Nanobody design against phosphoribosylglycinamide formyltransferase 1

The target was phosphoribosylglycinamide formyltransferase 1, an enzyme of purine biosynthesis, and the sequence used may represent one domain of it.

Target sequence: MRILSPEFIKKFKNRILNIHPSILPAFPGLDAQRQAIESGASHSGCTVHFVDEGVDTGPILVQETVKIKNDDTEETLSKRILAKEHKAYPEAVRLIAEKKISVVGRKVKILS

Starting nanobody (VHH): EVQLVESGGGLVQAGGSLRLSCVASGIDIGDELMAWYRQPPGNERDWVATIYKDVILYADSVKGRFTVSRDNAKNTLYLQMNSLEPEDTATYYCWDFPYDIWGQGTLVTVSS

Folding the sequences together gives this model.
Amino acid sequence: MRILSPEFIKKFKNRILNIHPSILPAFPGLDAQRQAIESGASHSGCTVHFVDEGVDTGPILVQETVKIKNDDTEETLSKRILAKEHKAYPEAVRLIAEKKISVVGRKVKILS
Amino acid sequence: EVQLVESGGGLVQAGGSLRLSCVASGIDIGDELMAWYRQPPGNERDWVATIYKDVILYADSVKGRFTVSRDNAKNTLYLQMNSLEPEDTATYYCWDFPYDIWGQGTLVTVSS
Repeated sequence: MRILSPEFIKKFKNRILNIHPSILPAFPGLDAQRQAIESGASHSGCTVHFVDEGVDTGPILVQETVKIKNDDTEETLSKRILAKEHKAYPEAVRLIAEKKISVVGRKVKILS
Repeated sequence: EVQLVESGGGLVQAGGSLRLSCVASGIDIGDELMAWYRQPPGNERDWVATIYKDVILYADSVKGRFTVSRDNAKNTLYLQMNSLEPEDTATYYCWDFPYDIWGQGTLVTVSS
């Protein structure tokens, strides 16, 4: 994870992508898979979002869910989430390329 | 100063091939999201292809005929166009998502 300066983030508002291994806003920051397992949650996943000044708080483009199994470890959950990341990241890129994204406040609208 | 300069356009017969180049200056294109668009005469600018890290996407109309790639050592984005059709006639533009900048375009004319 790189720490970007506030000036850089402001200059490139809604132009920097990140993928986080949780269903944001749940489990932000480091060790998201461990947070999810320790929480006892039944589901987690991944989120593609624009970077803003906060930690994992920018507008969300795409999310994918996975179930958390009773015997999951960080490693097994991470692998299951990674498989969904391979779907989520290309979808977000396609929406940007096709000019189907409109950001209003903190919400992303998908244009038809 | 950040600039994108396309080149490689020209007149080609149907069935022919061309390779377009987009040379970037003032930025390192790295693994950032970049795309090719085209504007047919009298029409709006249409998406053609996108590359972002290992994600590569194509519009349905060019899939299988066009290939996008980049060479970071030369700071250049490429579009290889094979099996060209008269409907591919357009001005082709390179786009950089983070900076939201366009090149000036290179004209491709495909004759029957």

Residues are numbered sequentially along each chain, not by an antibody scheme. The site on the target included a helical stretch from Tyr89 to Glu98, followed by Lys99. Beside it lay Phe8, the loop residues Phe12, Asn14 and Arg15, and the strand residues Leu17 and Phe50. All structures and binding outcomes described here were computed, and none was measured.

In the starting binder, Leu33 of CDR1 and Thr50, Tyr52, Val55 and Leu57 of CDR2 lay along the helical stretch. Framework residues Tyr37, Trp47 and Trp102, with Trp95 of CDR3, gathered around its end, while Phe97, Tyr99 and Asp100 of CDR3 reached the loop carrying target Phe12 and Arg15. Each round applied one or more swaps to the baseline, the best binder so far.

Round 1 combined Y52F, P98D and D100F, and came out far behind in the prediction. Binder Tyr52 had touched target Leu17, Tyr89 and Val93 and hydrogen-bonded to Tyr89. Binder Asp100 had formed a salt bridge with target Arg15, while Pro98 only grazed the loop. The swaps removed a hydroxyl and relocated a negative charge, but the variant could not be placed reliably, and no single swap could be blamed.

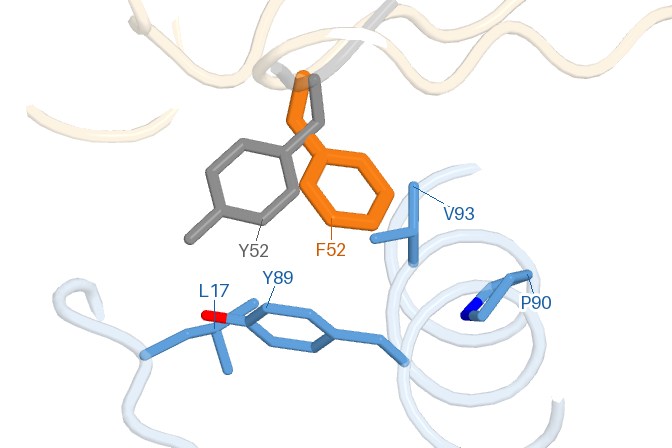
Y52F is overlaid on the earlier pose near target Leu17, Tyr89, Pro90 and Val93, with the old side chain gray, the new one orange and target residues blue. Dashes in these pictures mark polar contacts in a single prediction; the text counts only contacts that most of the models share.

Round 2 brought in V55A, L57P and F97Y, giving a much poorer predicted binder with no dependable pose. Binder Val55 and Leu57 had rested on the helix around target Val93, and Phe97 had nestled against target Arg15, Phe50 and Ile96. Alanine offers less surface, proline can distort a strand and tyrosine adds a polar group, so any of the three may have contributed.

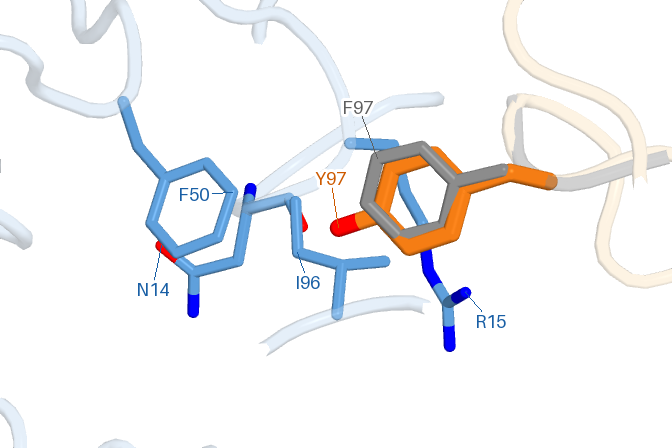
F97Y is overlaid on the earlier pose among target Asn14, Arg15, Phe50 and Ile96.

In round 3, the Y99D variant was predicted to bind far more weakly. Binder Tyr99 had leaned on target Phe12, and with aspartate there no convincing complex emerged. A short, charged side chain was probably a poor substitute for a ring against this nonpolar partner.

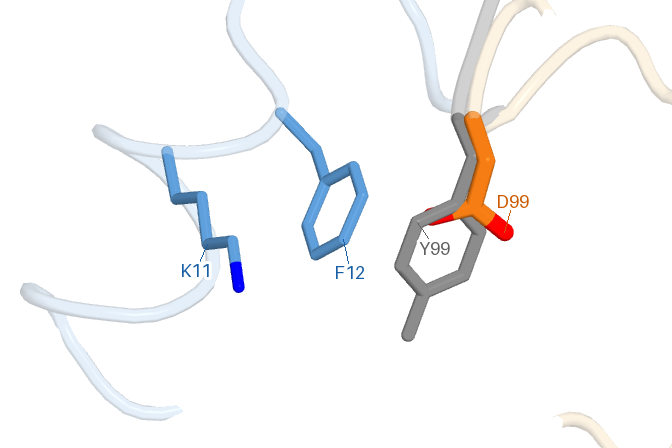
Y99D is shown with target Lys11 and Phe12.

Round 4 tested P98Y, which was computed to be strongly unfavorable. Binder Pro98 had only brushed target Phe12 and Arg15, so lost contacts hardly explained why the pose became uncertain. The bulky ring may have fitted badly or altered the shape of CDR3.

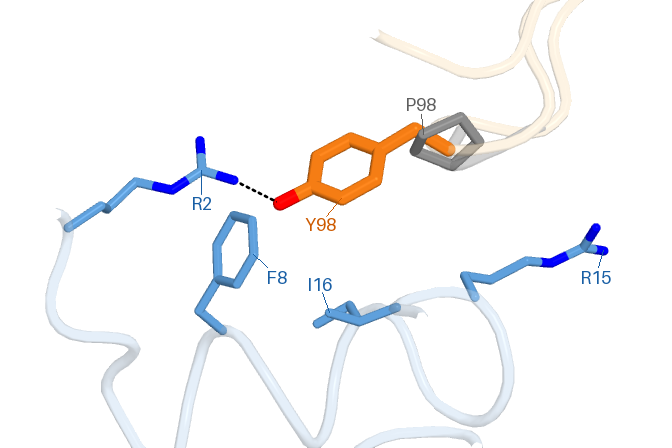
P98Y is shown with target Arg2, Phe8, Arg15 and Ile16.

Round 5 joined Y52L, P98I and D100Y, and the result was far inferior by the score. Leucine could not keep the hydrogen bond from binder position 52 to target Tyr89, nor could tyrosine keep the salt bridge from position 100 to target Arg15. No trustworthy pose remained, and these losses could not be separated from the change at position 98.

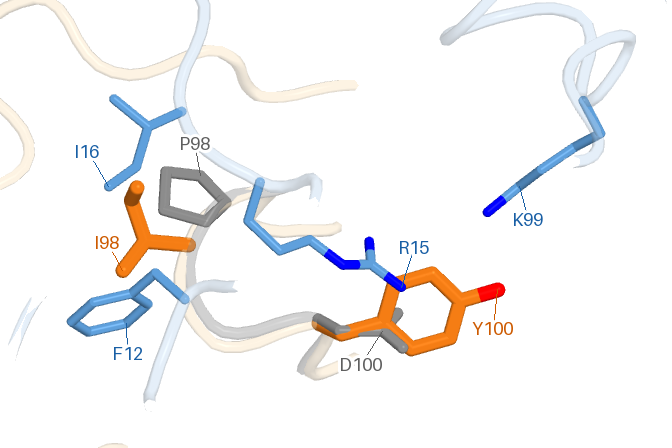
D100Y and P98I are overlaid on the earlier pose near target Phe12, Arg15, Ile16 and Lys99.

Round 6 made the swap D28N, and the variant was predicted to bind more tightly. This CDR1 position had no lasting contact with the target before or after, so contacts did not explain the gain. Removing a negative charge may have acted indirectly. Asn28 was carried into the new baseline.

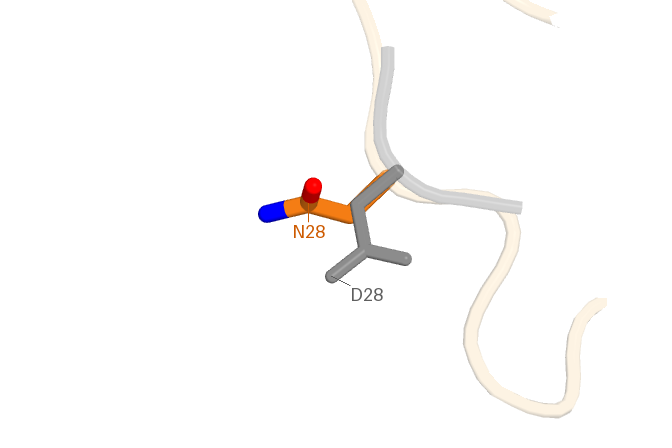
D28N is shown with no target residue close enough to draw.

Round 7 applied D31N, E32D and P98R, which together came out ahead in the prediction and were all kept. Binder positions 31 and 32 made no steady target contact in either form, whereas Arg98 settled against target Phe12, which proline had only skimmed. Arginine's long chain and flat charged group can suit an aromatic ring, but the gain belonged to the three swaps as a set.

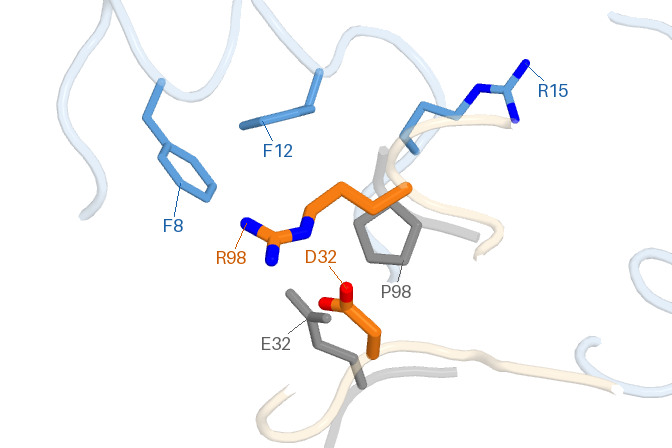
P98R and E32D are shown with target Phe8, Phe12 and Arg15.

In round 8, F97L produced a much poorer predicted binder than this baseline. Binder Phe97 had fitted against target Arg15, Phe50 and Ile96, with its backbone hydrogen-bonded to Arg15. Leucine preserved the nonpolar character, yet its complex could not be modelled with confidence, suggesting that the ring's size and flatness mattered.

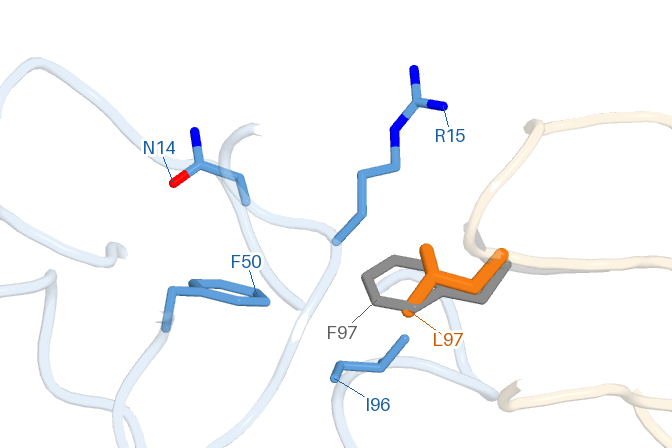
F97L is shown among target Asn14, Arg15, Phe50 and Ile96.

Round 9 tried F97M, and it was computed to be highly unfavorable. Binder Met97 still touched target Arg15 and Ile96 but lost both the contact with Phe50 and the backbone hydrogen bond to Arg15. Binder Arg98 gained a backbone hydrogen bond to Arg15, which evidently did not compensate. A flexible chain seemed unable to fill the space as the ring had.

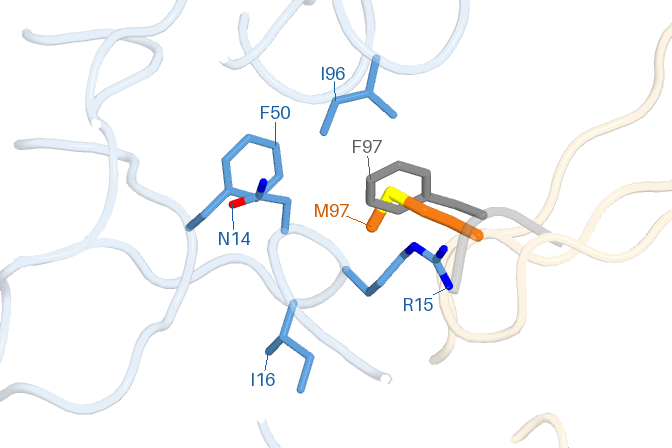
F97M is shown among target Asn14, Arg15, Ile16, Phe50 and Ile96.

Round 10 combined L33R, F97Y and R98G, and fell far behind in the prediction, with no reliable placement. Binder Leu33 had lain against target Val93 and Ile96, a nonpolar surface unlikely to welcome a charge. Glycine removed the side chain that had met target Phe12, and the ring at binder position 97 acquired a hydroxyl. Each was a plausible cost, though none was isolated.

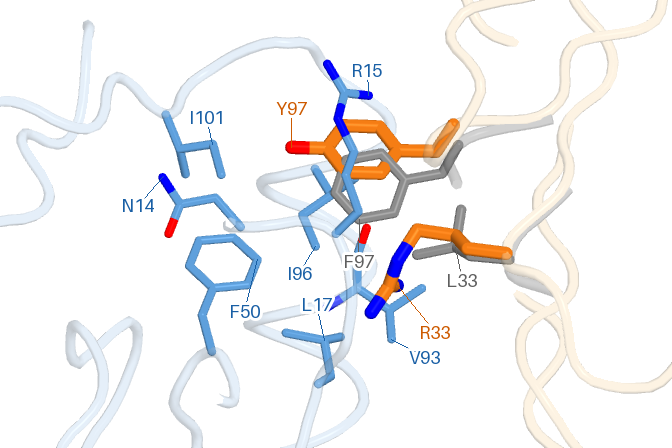
F97Y and L33R are overlaid on the earlier pose near target Arg15, Leu17, Phe50, Val93 and Ile96.

With D100Y alone, the round 11 variant was predicted to bind much more weakly. Binder Asp100 had lain against target Arg15 and paired with its charge, and the tyrosine variant found no well-defined pose. The salt bridge therefore appeared important, although the added bulk may also have hurt. This swap could have been enough to account for round 5.

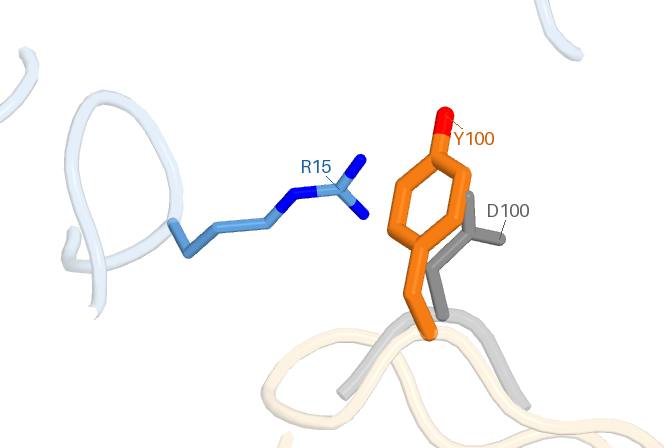
D100Y is overlaid on the earlier pose beside target Arg15.

Round 12 introduced L57F, which was greatly inferior by the score. In the baseline, binder Leu57 sat against target Pro90, Val93 and Arg94, and with phenylalanine the binding arrangement became uncertain. There may have been too little room on this part of the helix for a larger, rigid side chain.

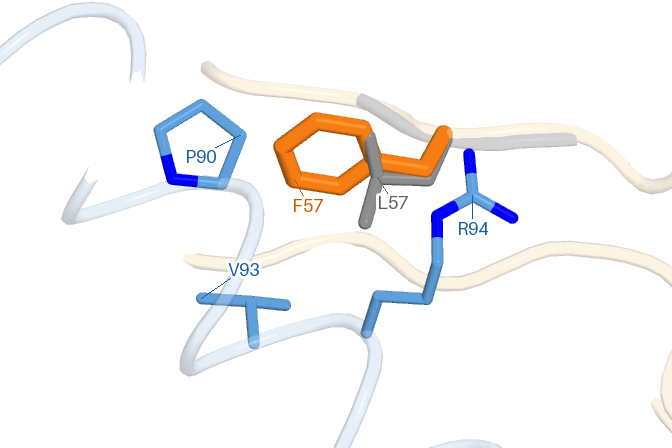
L57F is overlaid on the earlier pose beside target Pro90, Val93 and Arg94.

Round 13 grouped V55I, F97V and Y99T, yielding a far poorer predicted binder. The modelled nanobody moved to a different pose. Binder position 55 left target Pro90 and Val93 for Ile23, His43 and Thr65, while Val97 met target Pro25 and Thr99 scarcely reached target Lys107. Losing two CDR3 rings may have released the original site, but the round said little about any one swap.

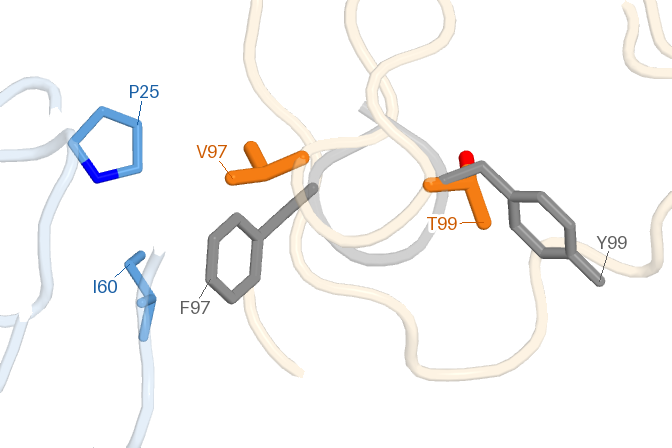
F97V and Y99T are shown near target Pro25 and Ile60, with the old binder overlaid on the new pose.

In round 14, Y52R was computed to be very unfavorable. Binder Arg52 kept the contacts with target Tyr89 and Val93 and made a hydrogen bond to Tyr89, but it lost tyrosine's contact with target Leu17. A hydrogen bond was apparently not enough here, perhaps because the ring covered this largely nonpolar patch better than a charged chain could.

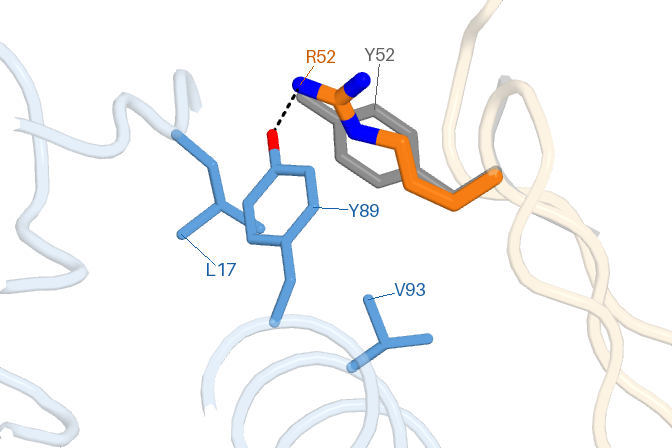
Y52R is shown with target Leu17, Tyr89 and Val93.

Round 15 made T50S, F97Y and D100L, and the variant was predicted to bind far more weakly. Binder Thr50 had touched target Ala97, and serine offered one methyl group less. Leucine at binder position 100 could not pair with the charge of target Arg15, and tyrosine altered the ring that had met target Phe50. No credible pose resulted, and since F97Y had appeared only in combinations, its own effect stayed unknown.

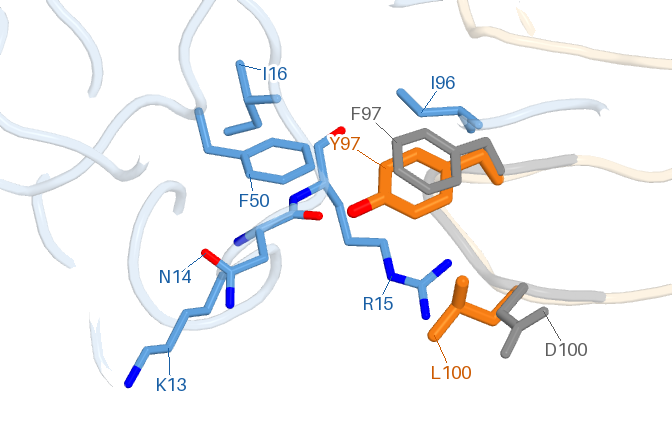
F97Y and D100L are overlaid on the earlier pose near target Asn14, Arg15, Phe50 and Ile96.

Round 16 tested Y58F, which came out about level in the prediction. Either ring made only glancing contact with target Arg94, so the hydroxyl seemed to contribute little. The baseline retained Tyr58.

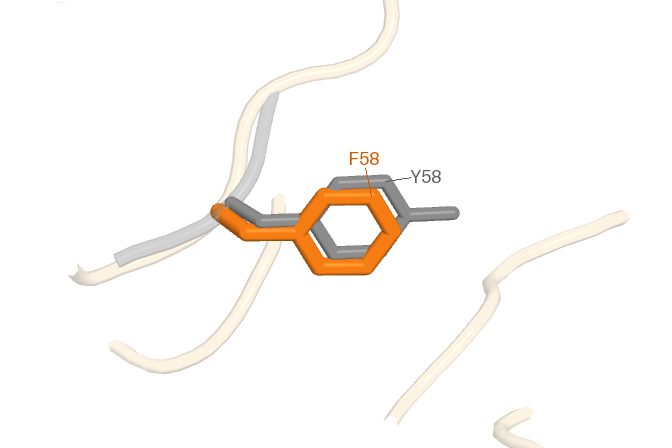
Y58F is shown with no target residue near enough to draw.

Round 17 applied V55I by itself, giving a better predicted binder that became the baseline. Binder Ile55 preserved valine's contacts with target Pro90 and Val93 and also reached Tyr89. One extra carbon probably extended the nonpolar fit while keeping the branched shape. This suggested that the loss in round 13 had come from the accompanying CDR3 swaps.

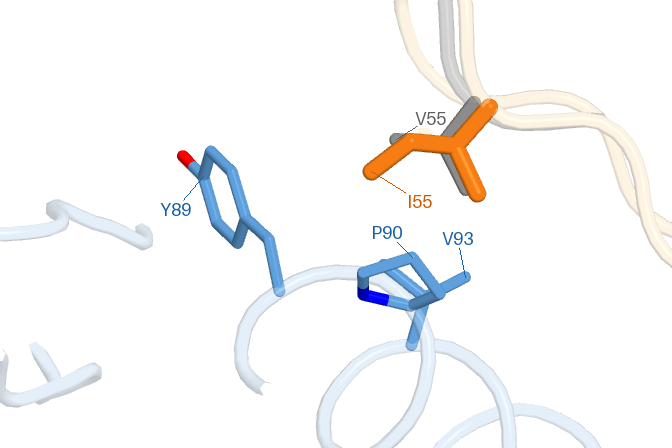
V55I is shown with target Tyr89, Pro90 and Val93.

The best design overall carried D28N, D31N, E32D, V55I and P98R. It was predicted to bind far more tightly than the starting nanobody, and its interface was modelled with confidence.

Final sequence: EVQLVESGGGLVQAGGSLRLSCVASGINIGNDLMAWYRQPPGNERDWVATIYKDIILYADSVKGRFTVSRDNAKNTLYLQMNSLEPEDTATYYCWDFRYDIWGQGTLVTVSS

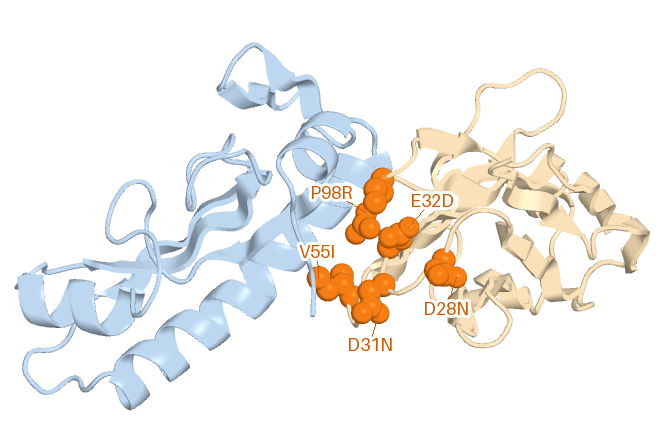
The whole final complex is shown with the target pale blue, the binder pale orange and the side chains that differ from the start as orange spheres.

Around the target's loop, the predictions favored phenylalanine at binder position 97 against target Arg15, Phe50 and Ile96, tyrosine at 99 against target Phe12, and aspartate at 100 paired with target Arg15. They disfavored leucine or methionine at 97, aspartate at 99 and tyrosine at 98 or 100. Binder Arg98 was favored together with Asn31 and Asp32, and Asn28 on its own, hinting that less negative charge in CDR1 helped.

Along the target's helix, the predictions favored closely fitted, mostly nonpolar binder side chains: tyrosine over arginine at 52, isoleucine over valine at 55, and leucine over phenylalanine at 57. Binder Leu33, Tyr37, Trp47, Thr50, Trp95 and Trp102 completed the interface, though none was tested alone. Overall, the predictions favored keeping the aromatic contacts and the salt bridge, extending the packing in small steps, and avoiding new charge or much extra bulk against the helix.